Fitting a nanobody to a BON domain protein

A tyrosine on a target helix, surrounded by nanobody side chains, is the landmark of this binding site. The target is a BON domain-containing protein from Planctomycetota, and the binder is a nanobody of 124 residues. Every structure and binding effect described here is computed, and none has been measured.

Target sequence: MKEQKPTVLENDLKQTQQEEREQILLRTLGESGHTQLTNVACDYCDGRIVLTGRVTSYYLKQLAQEIVRKVDATGPIENRLRVVVPK

Starting nanobody: QVQLVESGGGLVQAGGSLRLSCAASGRTISSFDMGWFRRAPGKEREFVATILRNGDLTFYTDSVKGRFTISRDHAKNTVSLQMNSLRPEDTAVYYCAAVEIIYDDDGEDDNEYWGQGTRVTVSA

Computed backbone of the complex, before any changes:
Amino acid sequence: MKEQKPTVLENDLKQTQQEEREQILLRTLGESGHTQLTNVACDYCDGRIVLTGRVTSYYLKQLAQEIVRKVDATGPIENRLRVVVPK
Amino acid sequence: QVQLVESGGGLVQAGGSLRLSCAASGRTISSFDMGWFRRAPGKEREFVATILRNGDLTFYTDSVKGRFTISRDHAKNTVSLQMNSLRPEDTAVYYCAAVEIIYDDDGEDDNEYWGQGTRVTVSA
């Protein structure tokens, strides 16, 4: 059925490594104790990490970025988190 | 509620060191992420460092990594920022912050408490 030996094996290894990084990111965000950070999305795109979502403070926006940077410092981080202050 | 009082600011030559201290009263700091922010003239307040309530994990903005160290002393109810290898770009008013997240029937709130600030001036 699936006969692409070198390409399939190489993609499986890359996918496994990326999944391990994502698990570490999610665990570290959860260890912060801030439930808003569990809703932050981290997209790995072209050697960049893009953060999206909504937080209620600038502190949380910066904290999320620095957590991710500490876990995965291999590329630039584009912080697109939006700070929404309740009225 | 919690009151925060910073101390330790002043004038220092580039390459020098200062240690800022933040004394908390009213509540123990164990309930808060504690952090330092700074505001340079003409700029918005920026994140410097934080130490989380869980596990004393620390995080720093890139421009201070390796030079600044945040720490807390639960017995004295204080948080400190050791600032080494200071540069003129570090000139700012430094603010201590205590941050807690409260989840209630109305949703999510941030309770942020701020000190009055302490001025740090780094001369060439």
């Amino acid at each position: 059925m699936k006969e692409q030996k070198p390409t399939v094996l190489e993609n499986d290894l890359k996918q496994t490594q990326q999944e391990e990084r994502e698990q570490i990111l999610l665990r570290t965000l959860g260890e912060s104790g801030h439930t808003q950070l569990t809703n932050v999305a981290c997209d790995y795109c072209d050697g960049r990490i893009v953060l999206t979502g909504r937080v209620t403070s600038y502190y949380l926006k910066q904290l999320a970025q620095e957590i991710v940077r500490k876990v995965d410092a291999t590329g630039p981080i584009e912080n697109r988190l939006r700070v929404v202050v309740p009225k | 509620q919690v009151q925060l009082v910073e101390s330790g600011g002043g004038l220092v030559q580039a390459g020098g060191s200062l240690r800022l201290s933040c004394a908390a009263s009213g509540r123990t700091i164990s309930s808060f992420d504690m952090g330092w922010f700074r505001r340079a003239p003409g700029k918005e307040r920026e994140f410097v460092a934080t130490i989380l309530r869980n596990g004393d994990l620390t995080f720093y903005t890139d421009s201070v990594k390796g030079r600044f160290t945040i720490s807390r002393d639960h017995a004295k109810n204080t948080v400190s920022l050791q600032m080494n290898s200071l540069r003129p770009e570090d000139t700012a008013v430094y603010y201590c912050a205590a941050v807690e997240i409260i989840y209630d029937d109305d949703g999510e709130d941030d309770n942020e408490y701020w000190g009055q600030g302490t001025r740090v001036t780094v001369s060439a």

Numbering runs sequentially along each chain, without an antibody scheme. The landmark is target Y59, which meets both the nanobody's framework and its binding loops, CDR1, CDR2 and CDR3. All edits are to the nanobody. Each variant is built from and compared with the incumbent, the best design so far, and its edits carry forward only if it takes over that role.

Problem: What do T58V and E112A do to the strength of the complex?

Solution: They are predicted to weaken it. In CDR2, T58 hydrogen-bonds through its backbone to target K70, while E112 in CDR3 grazes target S57 and Y59. The variant cannot be placed reliably on the target. Valine could make the same backbone bond, so the contacts offer no clear cause, and neither edit can be singled out.

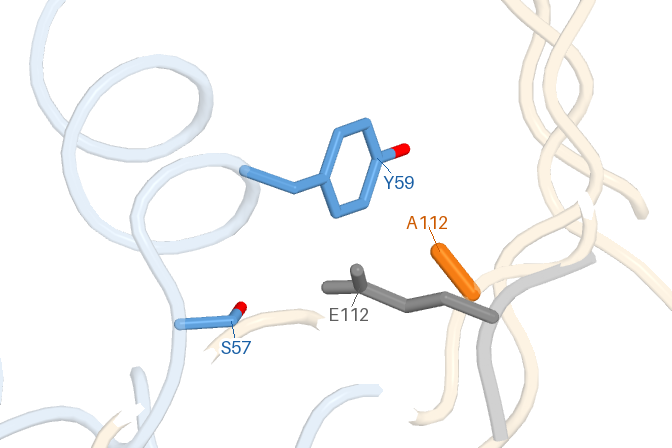
E112A near target S57 and Y59, overlaid on the earlier pose, with the old side chain gray, the new one orange and target residues blue. Dashes in these pictures mark polar contacts in a single prediction; some don't hold up in repeat predictions, and the text doesn't count them.

Problem: How do T58V and D110K change binding to the target?

Solution: They erode predicted binding. D110 in CDR3 hydrogen-bonds to target T56 and S57 and rests against L60. Lysine is longer and cannot accept hydrogen bonds from those hydroxyls, which may explain the variant's uncertain pose. However, T58V is present again and could share the blame.

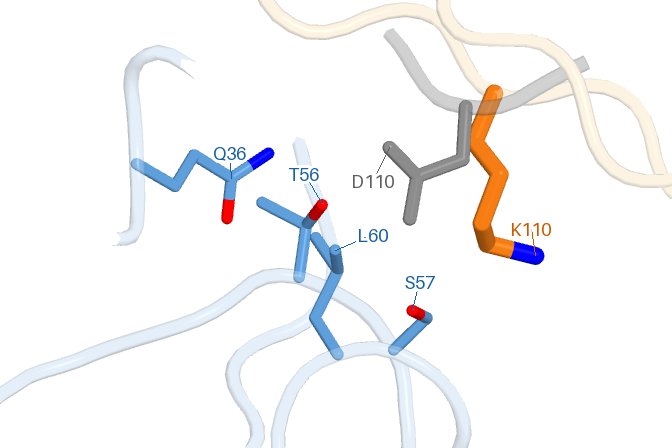
D110K beside target Q36, T56, S57 and L60.

Problem: If we introduce I101N, should we expect the binder to improve?

Solution: No, expect a large decline. I101 in CDR3 lies against target H34, and with asparagine there, no dependable binding arrangement emerges. The histidine ring probably suits a nonpolar neighbor better than an amide that must shed water to approach it.

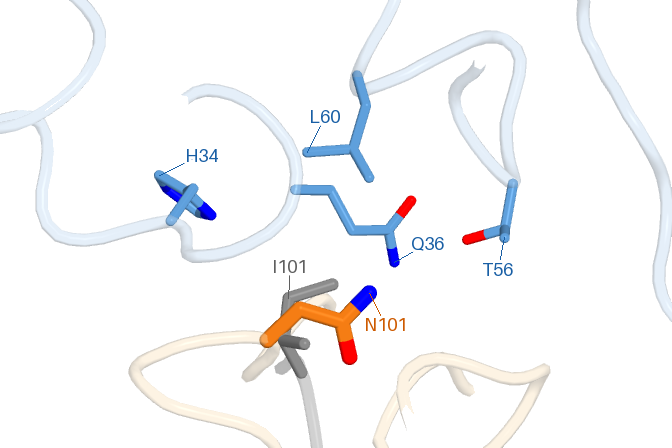
I101N beside target H34, Q36, T56 and L60.

Problem: Does D109Y make the association less stable?

Solution: No, the modelled association becomes more stable, and this variant becomes the incumbent. D109 in CDR3 has no lasting target contact, whereas tyrosine reaches target T56 and P86. Its broad ring plausibly covers nonpolar surface that aspartate leaves unused. Next door, binder E108 gains a hydrogen bond from its backbone to target Q36.

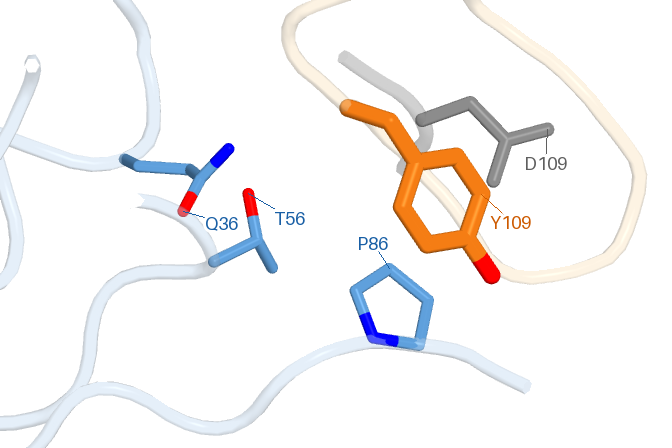
D109Y beside target Q36, T56 and P86.

Problem: What does E108Y do to the strength of the complex?

Solution: It weakens the predicted complex. In the incumbent's CDR3, E108 nestles against target H34, T35 and Q36, hydrogen-bonding to the T35 side chain and the backbone of T35 and Q36. Tyrosine leaves the pose in doubt, perhaps because a bulky ring cannot reproduce a carboxylate's bonding geometry.

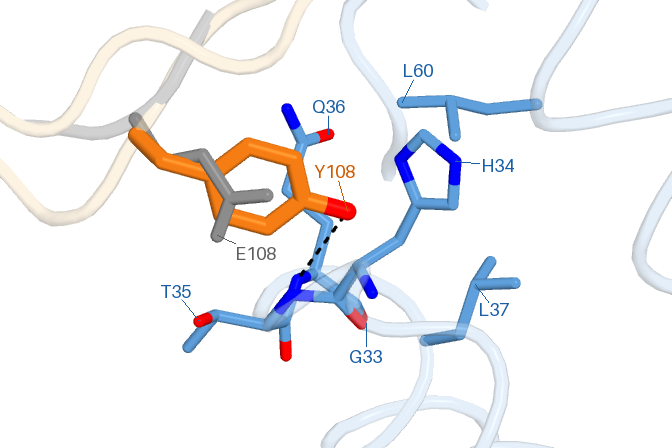
E108Y with target H34, T35, Q36 and their neighbors.

Problem: How does L52D affect binding?

Solution: It sharply erodes predicted binding. L52 in CDR2 sits against target S32 and L63, and the aspartate variant has no convincing placement. The likely cost is trading a leucine-to-leucine contact for a partly buried charge.

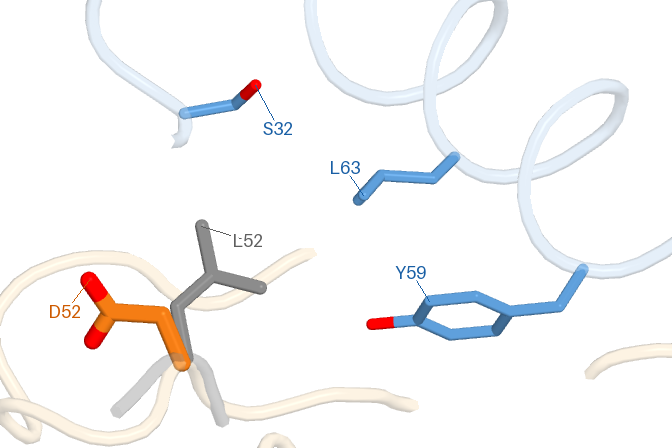
L52D overlaid on the earlier pose, with target S32, Y59 and L63.

Problem: Should we expect Y109P to improve the binder?

Solution: No, expect a decline. Proline still touches target P86 but gives up T56, and binder E108 loses its packing and hydrogen bonds with target T35. Proline's short reach and constrained backbone may both matter, with the disturbance spreading along CDR3.

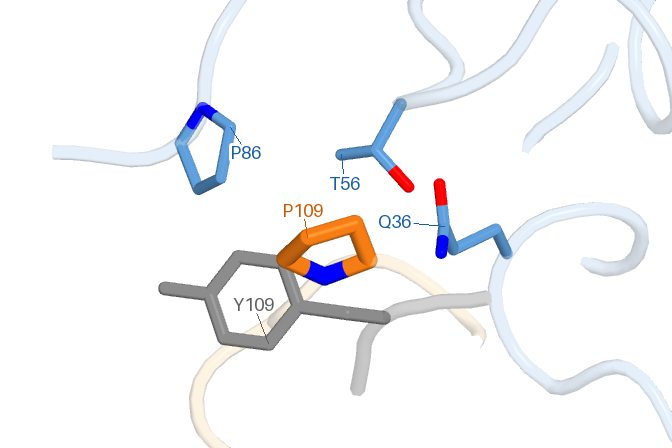
Y109P beside target Q36, T56 and P86.

Problem: Do N54Y and F59G make the association less stable?

Solution: Yes, it is predicted to become much less stable. Within CDR2, N54 only brushes target S32 and G33, but F59 lies across target L63, E66, I67 and K70. Glycine removes that ring, and the variant has no trustworthy pose. Lost packing along the helix is the natural suspect, although N54Y may contribute.

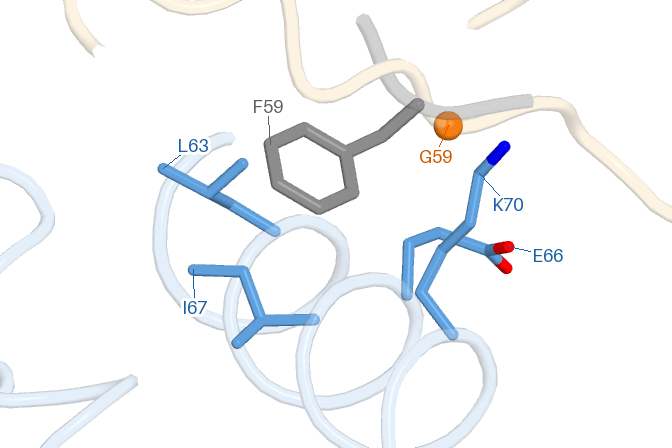
F59G beside target L63, E66, I67 and K70.

Problem: What does V99E do to the strength of the complex?

Solution: It greatly weakens the modelled complex. V99 in CDR3 presses against target Y59, and glutamate leaves the binding arrangement unresolved. A longer, charged side chain probably fits poorly in the close quarters around that ring.

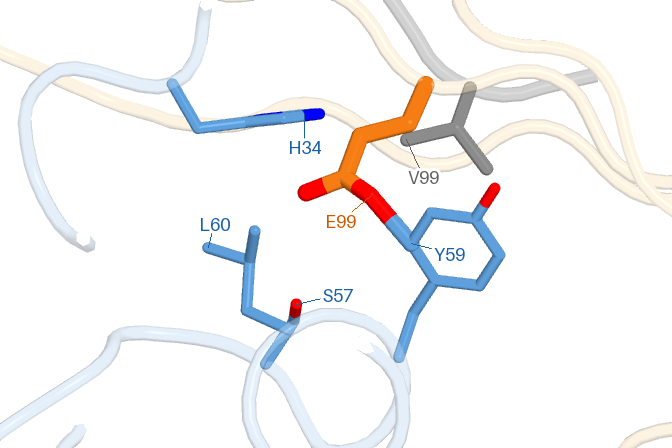
V99E beside target H34, S57, Y59 and L60.

Problem: How does Y109F change binding to the target?

Solution: It leaves predicted binding about as it is, so the incumbent keeps Y109. Phenylalanine preserves the contacts with target T56 and P86, suggesting that the ring matters more than the hydroxyl. Binder F37 picks up a contact with target Y58, and binder R53 a hydrogen bond to the backbone of target G33, without a net benefit.

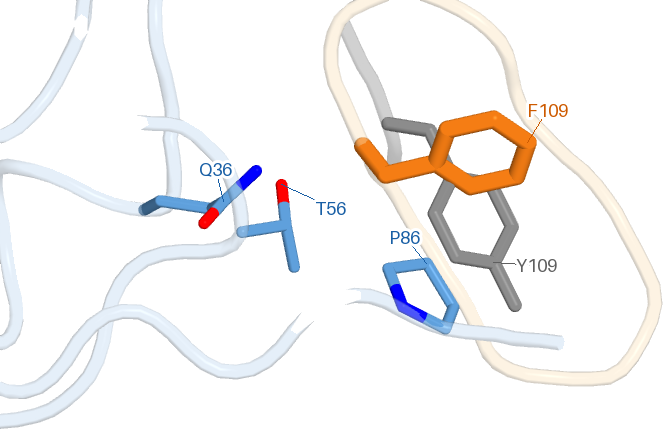
Y109F beside target Q36, T56 and P86.

Problem: If we introduce E112I, should we expect an improvement?

Solution: Yes, an improvement is expected, and E112I joins D109Y in the incumbent. Glutamate at this CDR3 position skims target S57 and Y59, and isoleucine only skims Y59, while binder T50 gains packing against that tyrosine. Removing a nearby charge may help the ring settle, but such faint direct contacts leave the cause uncertain.

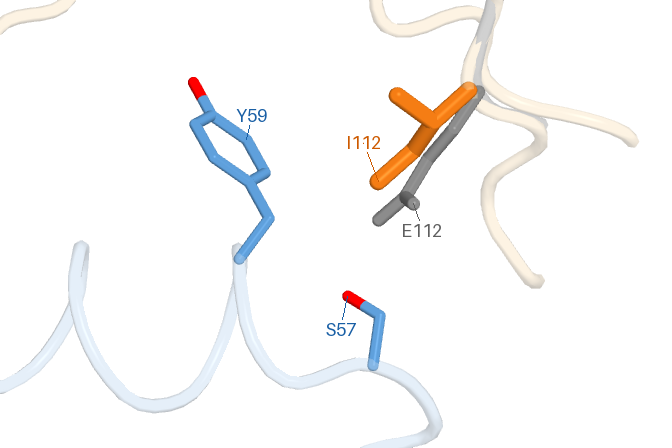
E112I near target S57 and Y59.

Problem: Does E108L make the association less stable?

Solution: Yes, computed stability falls steeply. The hydrogen bonds to target T35 and Q36 disappear, and leucine makes only glancing contact with those residues and T56. Binder T50 also loses its packing with target Y59, as does binder Y109 with target T56. This polar patch seems to need a hydrogen-bond acceptor, which may also steady the loop.

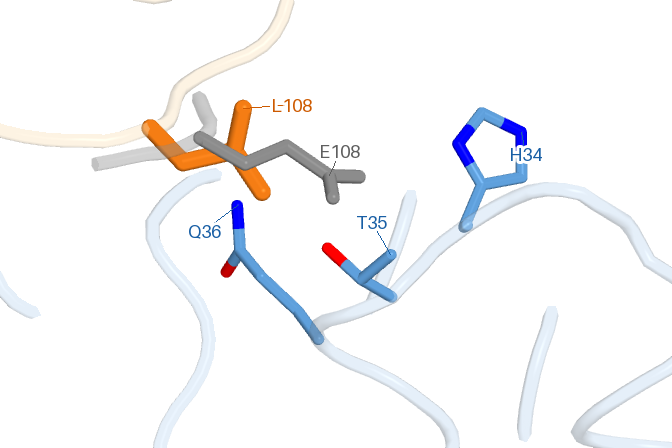
E108L beside target H34, T35 and Q36.

Problem: What does E108D do to the strength of the complex?

Solution: Nothing notable is predicted, and E108 stays. The shorter aspartate loses the hydrogen bonds and merely grazes target T35, Q36 and T56, much as leucine does. Keeping the negative charge may soften the loss, but the contacts alone do not explain the difference.

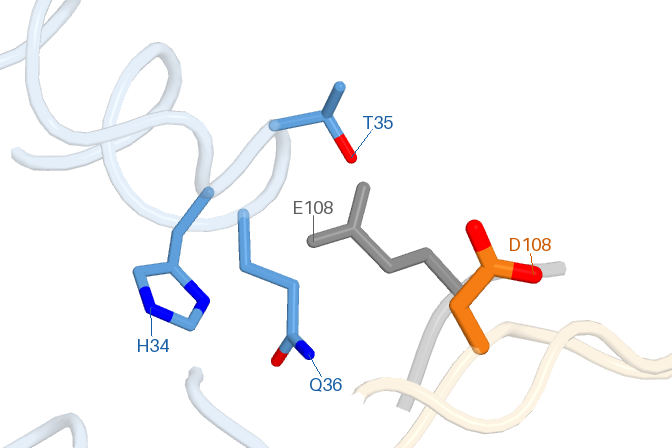
E108D beside target H34, T35 and Q36.

Problem: How do D33I and D110N affect binding?

Solution: They severely erode predicted binding. D33 in CDR1 hydrogen-bonds to target H34 and Y59, while D110 in CDR3 bonds to target S57 and touches L60. Isoleucine's side chain cannot hydrogen-bond, and asparagine remains polar but drops the charge. The variant finds no reliable pose, and either edit or both could be responsible.

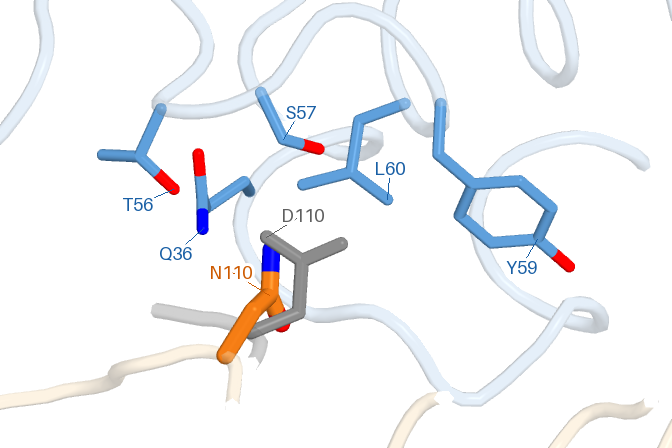
D110N overlaid on the earlier pose, with target Q36, T56, S57, Y59 and L60.

Problem: Should we expect N54I and Y103V to improve the binder?

Solution: Yes, expect a gain, and both edits enter the incumbent. In CDR2, N54 lightly touches target S32 and G33, and isoleucine extends that light touch to E31. In CDR3, Y103 brushes target G33, whereas valine has no persistent contact. These small changes do not explain the gain or reveal which edit supplies it.

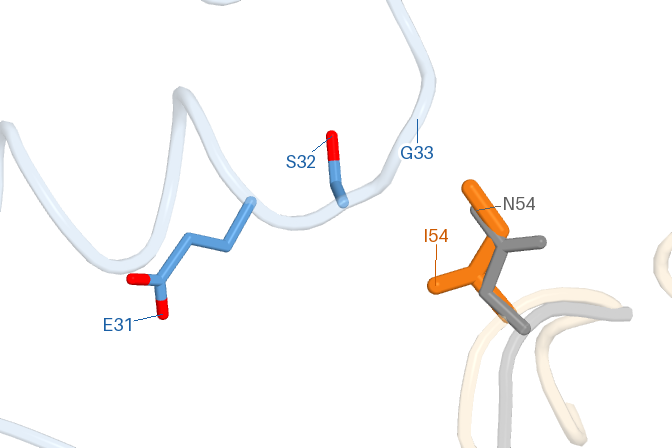
N54I near target E31, S32 and G33.

Problem: In this incumbent, does E108D make the association less stable?

Solution: Yes, this time it is predicted to be less stable. Aspartate keeps the hydrogen bond to the target T35 side chain and the one from its own backbone to target Q36. It lacks glutamate's packing against T35 and its bond to that residue's backbone. Reach may matter here, though the earlier neutral result suggests that its importance depends on the surrounding sequence.

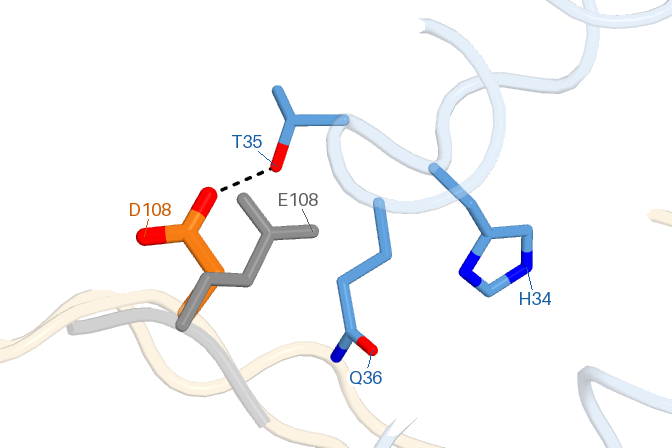
E108D in the updated nanobody, beside target H34, T35 and Q36.

Problem: What does L57S do to the strength of the complex?

Solution: Predicted strength is about the same, and L57 stays. Neither side chain at this CDR2 position makes sustained contact with the target, which probably explains why a smaller, polar residue is tolerated.

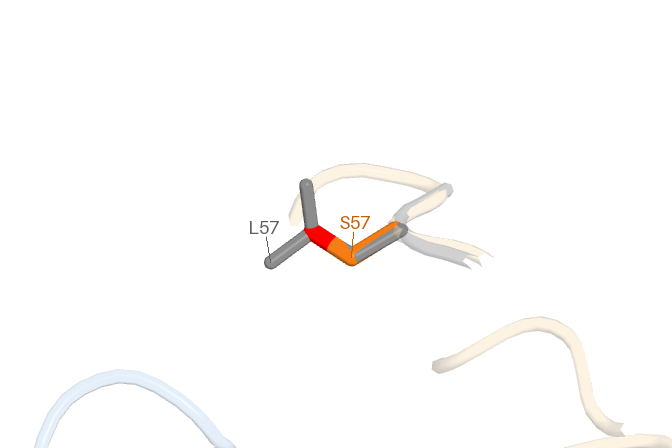
L57S, with no target residue close enough to draw.

Problem: How do G55N and F59Y change binding to the target?

Solution: They boost predicted binding, and both CDR2 edits are kept. Binder G55 has no regular partner, but asparagine hydrogen-bonds to the backbone of target E31. The binder's new Y59 retains phenylalanine's contacts with target L63, E66, I67 and K70. The added bond is an appealing explanation, but no variant separates the two edits.

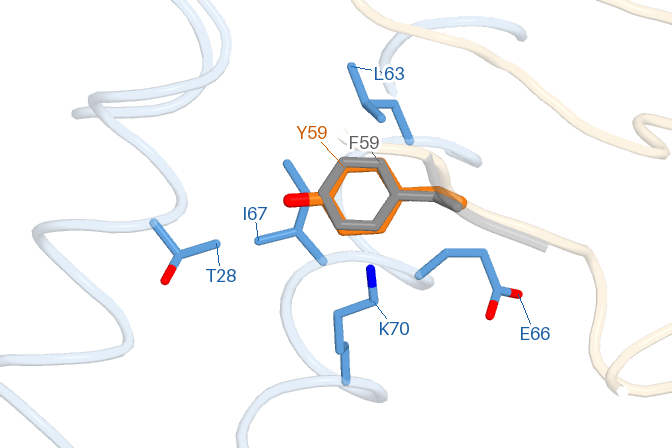
Binder F59Y beside target T28, L63, E66, I67 and K70.

The best design overall carries N54I, G55N, F59Y, Y103V, D109Y and E112I. It is predicted to bind far better than the starting nanobody, with a confidently modelled interface in which binder I54 now rests against target S32.

Final nanobody: QVQLVESGGGLVQAGGSLRLSCAASGRTISSFDMGWFRRAPGKEREFVATILRINDLTYYTDSVKGRFTISRDHAKNTVSLQMNSLRPEDTAVYYCAAVEIIVDDDGEYDNIYWGQGTRVTVSA

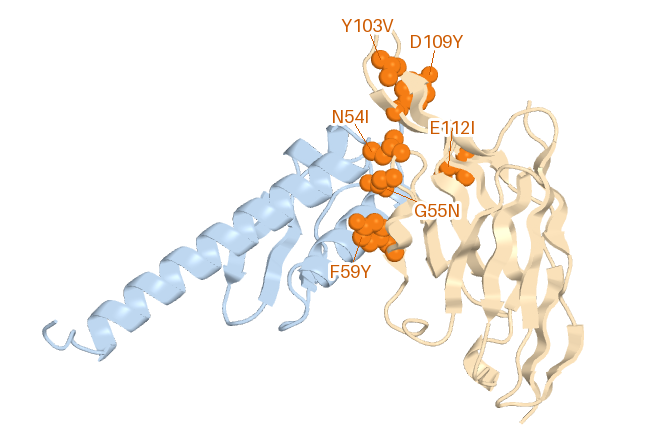
The whole final complex, with the target pale blue, the binder pale orange and side chains that differ from the start as orange spheres.

So what does this target want? Around target Y59 and H34, the predictions favor nonpolar side chains at binder V99 and I101. Binder F37, F47 and T50 complete the tyrosine's surroundings, though they are never varied. Binder D33 and D110 supply hydrogen bonds nearby and look worth keeping, on the evidence of paired edits. Along the target helix from L63 to K70, the favored designs have a nonpolar binder L52 and an aromatic ring at binder position 59, with binder K65 forming a salt bridge to target E66.

In CDR3, the predictions favor an acid at 108 for target T35 and Q36, most dependably glutamate, an aromatic ring at 109 for target T56 and P86, and isoleucine over glutamate at 112. Binder I54 and N55 are favored near target E31 and S32, though each only as part of a pair. The predictions argue against acids at binder 52 or 99, asparagine at 101, leucine or tyrosine at 108, and proline at 109. Above all, they favor keeping the established contacts and editing positions that make little use of the target.